# A nanobody against a bacterial MGMT family protein

This site on a bacterial MGMT family protein poses a mixed chemical problem: a binder must cover exposed phenylalanines on a helix while accommodating nearby arginines, aspartates and loop backbone. All structures and binding outcomes here are computed, and none is measured.

Target sequence: MTTLTDDFACEVLSVVAEIPEGRVATYGQIARLVGKEKNARLVAKILSRAEYYGHFPCHRVVNHVGRLAPHWPEQAFLLFREGVDLKPDGCVDLKKFQWD

Starting nanobody, numbered sequentially rather than by an antibody scheme: DVQLVESGGGLVQAGGSLRLSCAASGFTFSDFNMYWGRQAPGKGREWVSDINAKTGATYYASSVKGRFTISRDNAKNTLYLQMNNLKPEDTALYYCVKLKYIDEDTVAFVWGQGTQVTVSS

Structure prediction before any mutation:
């Protein structure tokens, strides 16, 4: 039996799994989709531990200005392979690539 | 200063072949994954292929898989792209690309100046 925290984690990761290749979502967007719109930090924490629950396309999640996760240079690489370009400041152009 | 200088582009008929080169300097080439990107007229930049520095593993966009081959020569600080069975839709400015740290937590891509490939029907 999973704890309440594990149930929320699975719900978040289920939404993450739906992000299309070539698109990104923000932590706040994921939080809203699971009905916990003020819990973007908790979403980020869940995604940092996603391997515990399986393999998920967490590279497709960025912050509210399109910034990639710190200390994870491979994220830029994975996004580029999906056709998601970075602006010169290293952020994803959300106007162009955000999942809607 | 990081420099990425592409060459080998040109005009070729559909079905033809070209070999692109990228001369790299200003960094320890063998430490970095290297990428080929391209930009067709009126379109955004598109990933084409990359090669892992540590493992040598290669990866390709579906539109070029089986036709293009990426390789590198670390002794010459040179990245290559062999392009076979070229199609008009391969017409683009082709760029050599690497990752760069803007700061300790932020990366961005460094793009070369590009070499033009034009495939006539």
């Amino acid at each position: 039996m999973t704890t309440l925290t594990d149930d929320f984690a699975c719900e978040v990761l289920s939404v993450v799994a739906e992000i299309p290749e070539g698109r990104v979502a923000t932590y706040g967007q994921i939080a809203r989709l699971v009905g916990k719109e003020k819990n973007a930090r908790l979403v980020a924490k869940i995604l940092s531990r996603a391997e515990y629950y399986g393999h998920f396309p967490c590279h497709r999640v960025v912050n509210h200005v399109g910034r990639l996760a710190p200390h994870w240079p491979e994220q830029a690489f994975l996004l580029f392979r999906e056709g998601v370009d970075l602006k010169p400041d290293g952020c994803v152009d959300l106007k162009k690539f955000q999942w809607d | 200063d990081v420099q990425l200088v592409e060459s080998g582009g040109g005009l070729v008929q559909a079905g033809g072949s070209l070999r692109l080169s990228c001369a790299a300097s200003g960094f320890t080439f063998s430490d970095f994954n290297m990428y080929w990107g391209r930009q067709a007229p009126g379109k955004g930049r598109e990933w084409v292929s990359d090669i892992n520095a540590k493992t040598g593993a290669t990866y390709y966009a579906s539109s070029v898989k089986g036709r293009f081959t990426i390789s590198r020569d670390n002794a010459k600080n040179t990245l290559y792209l062999q392009m076979n069975n070229l199609k008009p839709e391969d017409t683009a400015l082709y760029y050599c690309v690497k990752l760069k740290y803007i700061d300790e937590d932020t990366v961005a891509f460094v793009w070369g100046q590009g070499t033009q490939v034009t495939v006539s029907s």

Initially, binder Tyr35, Trp47, Phe109 and Trp111 surround target Phe80, and binder Asp50 forms a salt bridge with target Arg81. The binder's CDR3 loop also reaches the neighboring target loops. Each trial makes replacements in the parent sequence, the best nanobody so far.

## CDR3 and CDR2 against the target helix

In trial 1, Thr106Arg/Phe109Ala is predicted to weaken binding greatly. In the parent, Thr106 hydrogen-bonds to target Arg67, and Phe109 rests against target Ala76, Phe80 and Leu86. The variant has no reliable pose, so lost nonpolar coverage is only a possible cause.

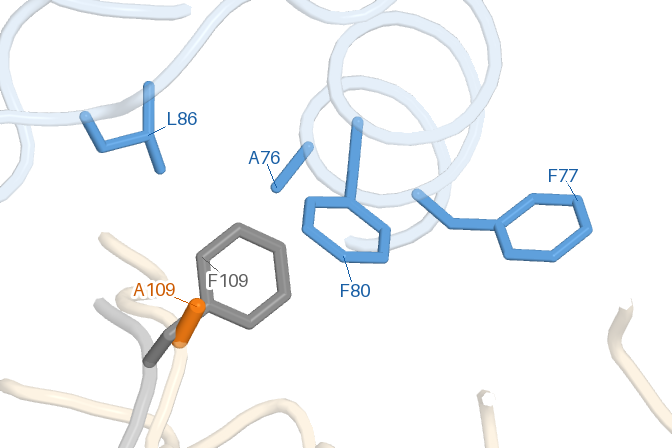
Phe109Ala beside target Ala76, Phe77, Phe80 and Leu86, with the old side chain gray, the new one orange and target residues blue. These views use one predicted model apiece and draw its polar contacts as dashes; a bond that most other predictions lack is treated as absent in the text.

Trial 2, Tyr59Asn/Asp105Ser/Phe109Val, is strongly disfavored by the calculation. It shrinks three side chains that touch target Arg81, Pro70/His71 and the Phe80 patch, respectively. The model cannot place the variant confidently, and the three effects are inseparable.

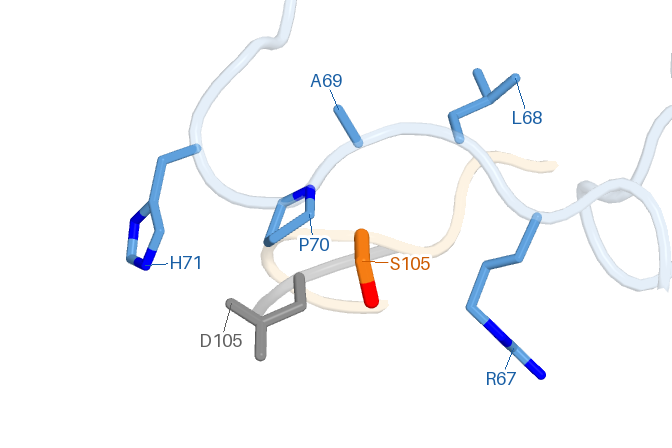
Asp105Ser beside the target loop from Arg67 to His71.

With Leu99Gly/Tyr101Phe/Phe109Asp in trial 3, the nanobody is much less likely to bind, by the model. Leu99 only grazes the target, while Tyr101 lies against target Pro73. No dependable pose emerges, but a carboxylate at 109 would plausibly be costly to bury on the nonpolar patch.

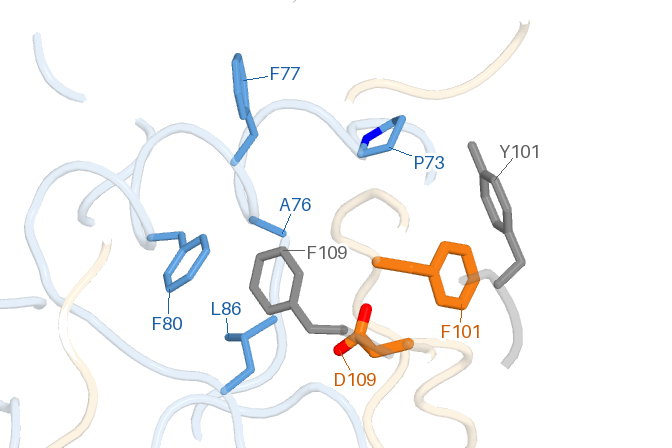
Phe109Asp and Tyr101Phe, overlaid on the parent pose, near target Pro73, Phe80 and Leu86.

In trial 4, Asp105Asn/Thr106Arg/Phe109Leu, the modelled interface deteriorates. Asn105 preserves the hydrogen bond to target His71, while Arg106 trades a hydrogen bond to target Arg67 for packing against that like charge. Leu109 touches target Phe77 and Phe80 but leaves Ala76 and Leu86; binder Val97 gains contact with target Phe80.

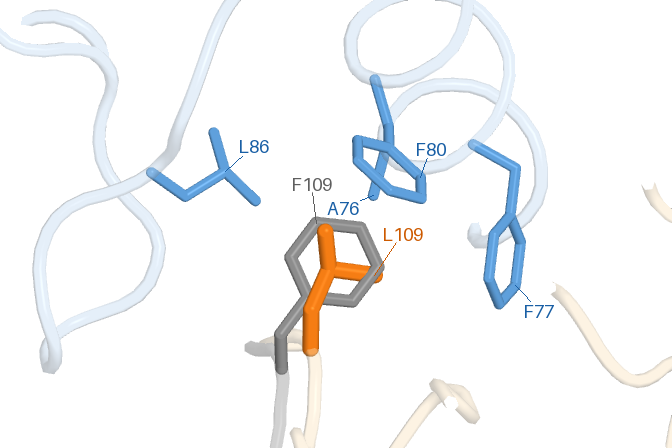
Phe109Leu with target Ala76, Phe77, Phe80 and Leu86.

The calculation heavily disfavors Asp50Val/Phe109Val in trial 5. The pair removes both the charge partner of target Arg81 and an aromatic neighbor of target Phe80. Either loss could explain why the binding position becomes uncertain.

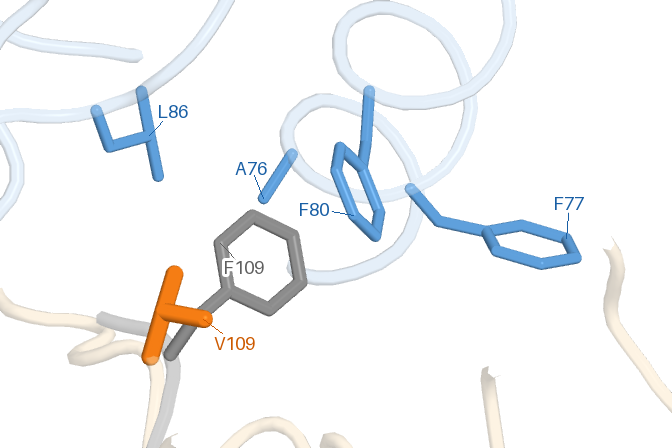
Phe109Val, overlaid on the parent pose, near target Ala76, Phe80 and Leu86.

Trial 6, Lys54Asn/Tyr101Phe/Phe109Ala, is predicted to weaken binding sharply, leaving no reliable pose. Lys54 has no persistent contact to lose, and position 101 keeps its ring, so suspicion falls on Ala109, although it is not tested alone.

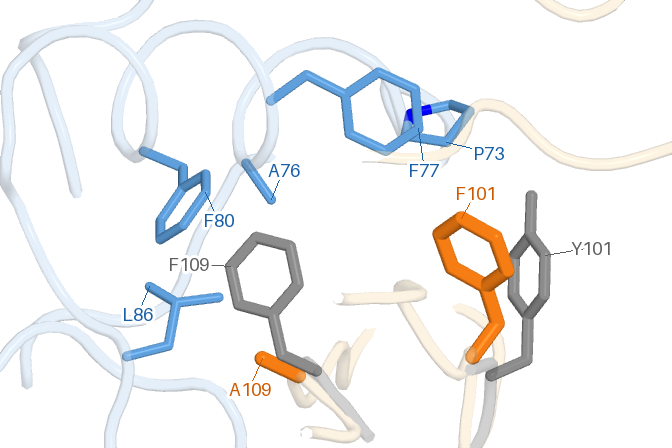
Phe109Ala and Tyr101Phe with target Pro73, Phe80 and Leu86.

Asp50Phe/Tyr101Arg/Asp105Asn, trial 7, is far less likely to bind, by the model. It removes the acids facing target Arg81 and His71 and substitutes a cation for the ring on target Pro73. The charge shift may suit this arginine-bearing surface poorly, but the new contacts are unresolved.

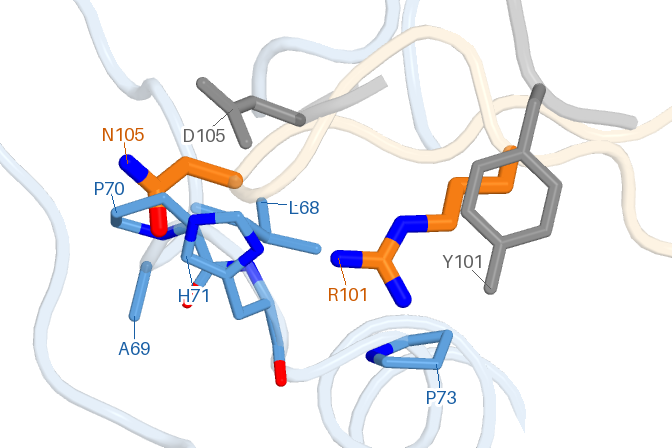
Asp105Asn and Tyr101Arg, overlaid on the parent pose, near target Pro70, His71 and Pro73.

## The flanking loops and interface rim

Trial 8, Ile102Met/Asp105Met, is predicted to weaken binding. Ile102 sits against target Asp89, which the more flexible methionine only brushes. Met105 still touches target Pro70 but loses the hydrogen bond to His71, and binder Val107 leaves target Pro73.

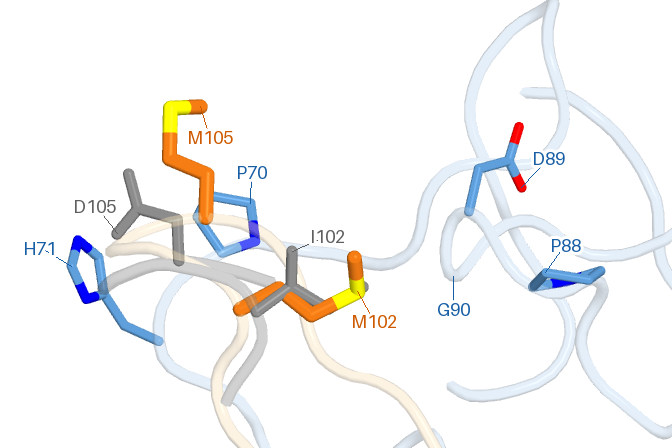
Asp105Met and Ile102Met with target Pro70, His71, Pro88 and Asp89.

Lys54Asn/Leu99Val is disfavored by the calculation in trial 9. Position 54 still lacks a steady contact, the shorter Val99 loses a light touch on target Pro73 and Ala76, and binder Val97 gains target Phe80. These small changes do not clearly explain the result.

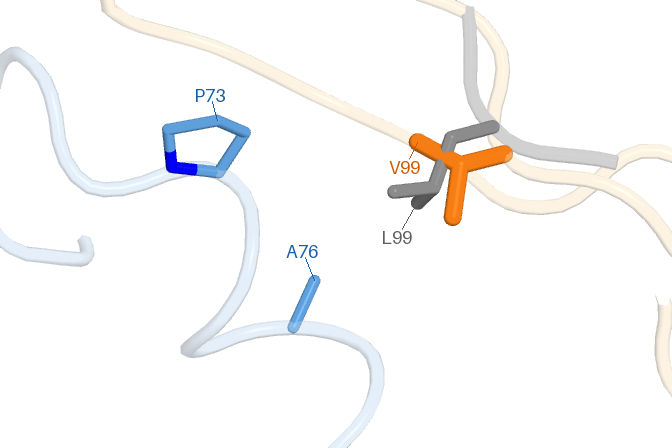
Leu99Val beside target Pro73 and Ala76.

In trial 10, Asn33Thr/Ile102Leu/Thr106Arg is predicted to strengthen binding. Position 33 makes no steady contact before or after, and Leu102 retains packing on target Asp89. Arg106 lies against target Arg67 in place of threonine's hydrogen bond. Arginines can stack despite their charges, but this replacement also appears in the disfavored trials 1 and 4, and no single change earns the credit. All three enter the parent sequence.

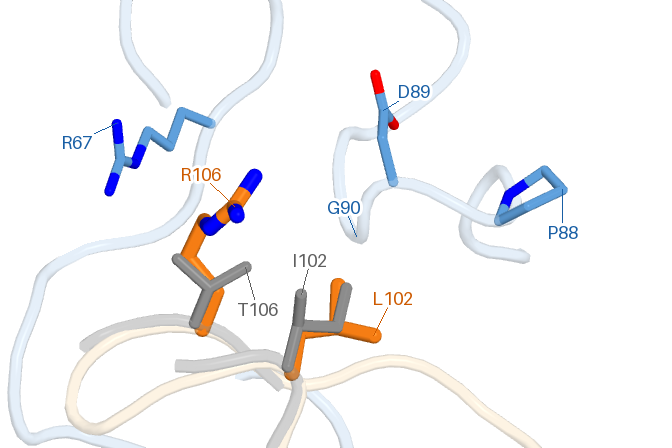
Ile102Leu and Thr106Arg with target Arg67, Pro88, Asp89 and Gly90.

## The aromatic patch and its border

With Tyr35Phe/Phe109Arg in trial 11, the modelled interface improves. Phe35 covers target Phe77 and Phe80 as tyrosine does. Arg109 gives up target Ala76 but keeps Phe80 and Leu86, adding a hydrogen bond to the target's Val84 backbone and a salt bridge with its Asp85. Arginine's long stem apparently serves the nonpolar patch while its tip reaches the polar border.

Elsewhere, binder Thr33 and Leu99 gain packing on target Phe77 and Ala76, respectively, and binder Tyr101 hydrogen-bonds to the target's Pro73 backbone. Binder Asp105 leaves target Pro70 and His71. Both replacements are carried forward.

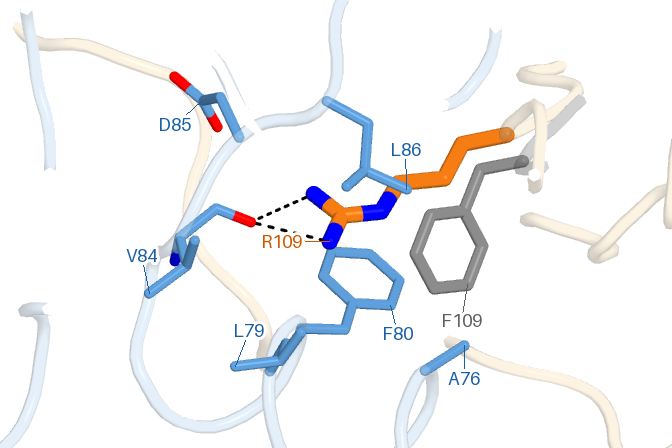
Phe109Arg with target Phe80, Val84, Asp85 and Leu86.

Trial 12, Thr33Ala/Phe35Tyr, is much less likely to bind, by the model. Both parent residues touch target Phe77. Trimming one and adding a hydroxyl to the other may spoil that fit, though no trustworthy pose is available to confirm it.

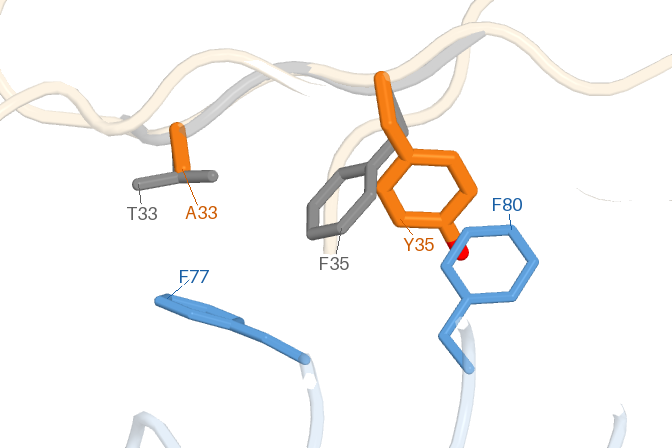
Phe35Tyr and Thr33Ala, overlaid on the parent pose, near target Phe77 and Phe80.

## Contacts spanning the loops and helix

Asp103Asn/Arg106Leu, trial 13, is predicted to weaken binding greatly. Asp103 only skims target Arg67, whereas Arg106 in this parent packs against target Arg67, Gly90 and Cys91 and hydrogen-bonds to the Asp89 backbone. Leucine's side chain cannot supply that bond, which may explain the uncertain pose.

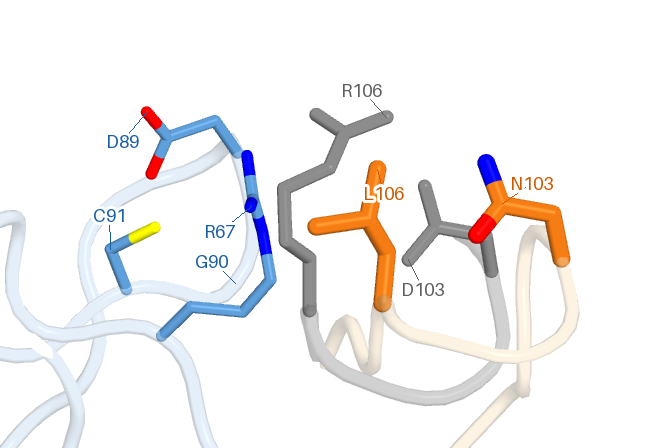
Arg106Leu and Asp103Asn with target Arg67, Asp89, Gly90 and Cys91.

The calculation disfavors Thr33Asn/Arg106Thr/Arg109Phe in trial 14. Asn33 still meets target Phe77, but Thr106 scarcely reaches the target loops. Phe109 regains target Ala76 at the expense of the bonds to Val84 and Asp85. Binder Asp105 returns to target His71, while binder Tyr101 loses its hydrogen bond.

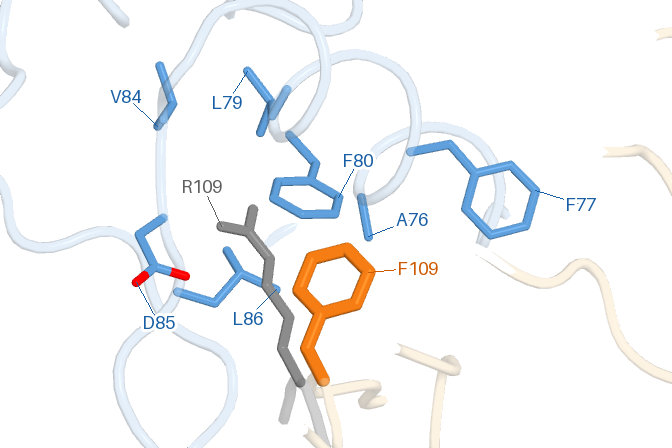
Arg109Phe beside target Ala76, Phe80, Val84 and Asp85.

In trial 15, Thr33Met/Asp50Tyr/Val107Gly is far less likely to bind, by the model, and cannot be placed reliably. It adds bulk near target Phe77, removes the salt bridge to target Arg81, and deletes a side chain covering target Ala76 and Leu86. Glycine might also loosen the backbone pairing of binder position 107 with target Gly90.

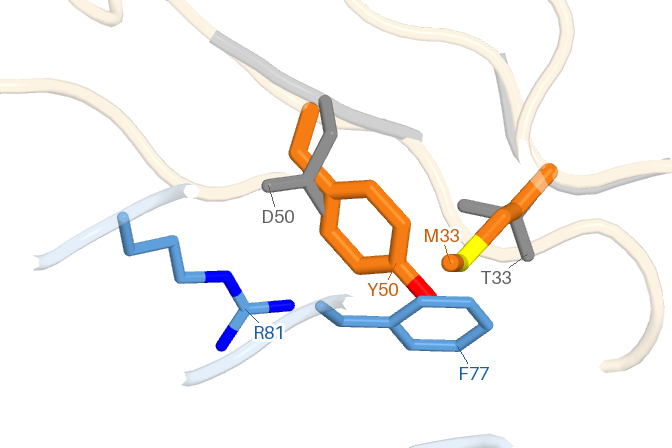
Asp50Tyr and Thr33Met, overlaid on the parent pose, near target Phe77 and Arg81.

With Phe35Tyr/Arg106Thr/Arg109Phe in trial 16, the modelled interface deteriorates sharply. Tyr35 keeps the aromatic contacts and Thr106 hydrogen-bonds to target Arg67, but the arginines' bonds to target Val84, Asp85 and Asp89 disappear. Binder Thr33 and Leu99 also lose helix contacts, suggesting a broader change in fit.

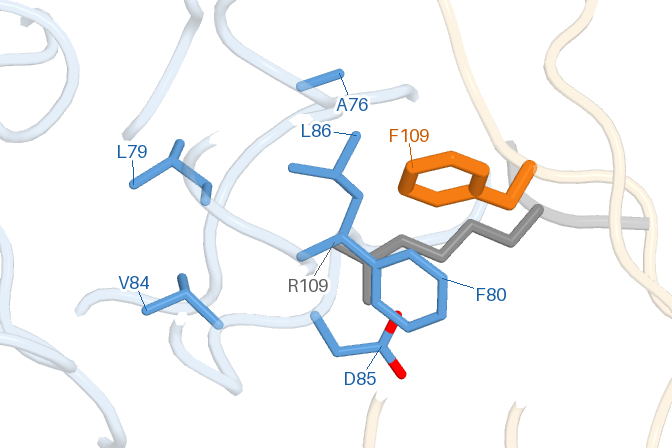
Arg109Phe with target Phe80, Val84, Asp85 and Leu86.

Trial 17, Phe35Tyr/Arg106Thr/Arg109Leu, is strongly disfavored by the calculation. Tyr35 retains its packing, but Thr106 makes only glancing contacts and Leu109 holds target Phe80 alone. Leucine offers neither the reach nor the charge to engage target Asp85.

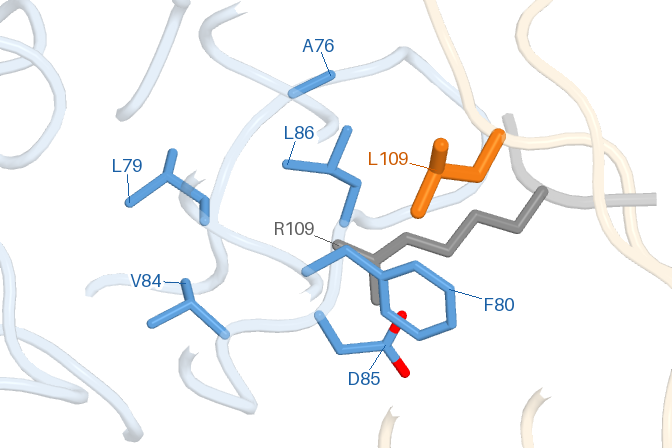
Arg109Leu beside target Phe80, Val84, Asp85 and Leu86.

In trial 18, Asp50Glu/Arg109Phe is predicted to weaken binding. Glu50 preserves the salt bridge to target Arg81, while Phe109 covers the nonpolar patch without bonding to target Val84 or Asp85. That loss is the likelier cause, although the longer acid may contribute.

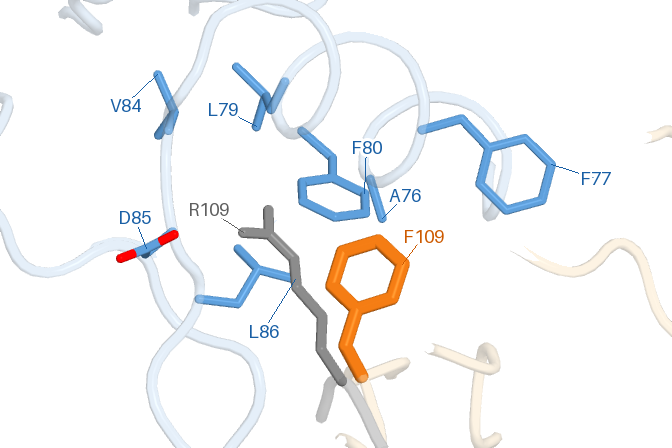
Arg109Phe with target Ala76, Phe80, Asp85 and Leu86.

## What this target wants from a binder

The best design comes from trial 11 and carries Asn33Thr/Tyr35Phe/Ile102Leu/Thr106Arg/Phe109Arg. The calculation favors it greatly over the start, with moderate confidence in its interface.

Final sequence: DVQLVESGGGLVQAGGSLRLSCAASGFTFSDFTMFWGRQAPGKGREWVSDINAKTGATYYASSVKGRFTISRDNAKNTLYLQMNNLKPEDTALYYCVKLKYLDEDRVARVWGQGTQVTVSS

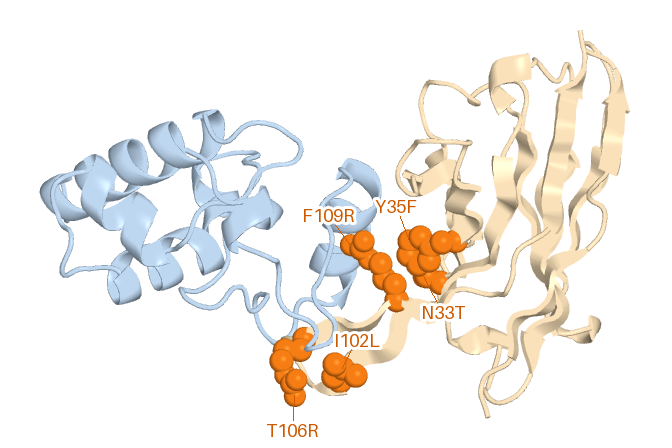
The final complex, with the target pale blue, the binder pale orange and side chains that differ from the start as orange spheres.

The predictions favor a nonpolar core, with binder Phe35, Trp47, Val97 and Trp111 around target Phe80, and binder Thr33, Leu99, Tyr101 and Val107 extending coverage along the helix. They also favor an acid at binder position 50, opposite target Arg81.

At the border, they favor long side chains that both pack and donate hydrogen bonds: binder Arg109 reaches target Val84 and Asp85, and binder Arg106 reaches the target's Asp89 backbone. Binder Glu104 hydrogen-bonds to target His71, while binder Asp105 pairs with target Arg67, perhaps offsetting the nearby charge of Arg106.

The model disfavors variants with small or acidic residues at 109, or without the acid at 50, and every variant that gives up either new arginine fares worse. Because replacements always come in groups, these preferences for individual positions remain inferences.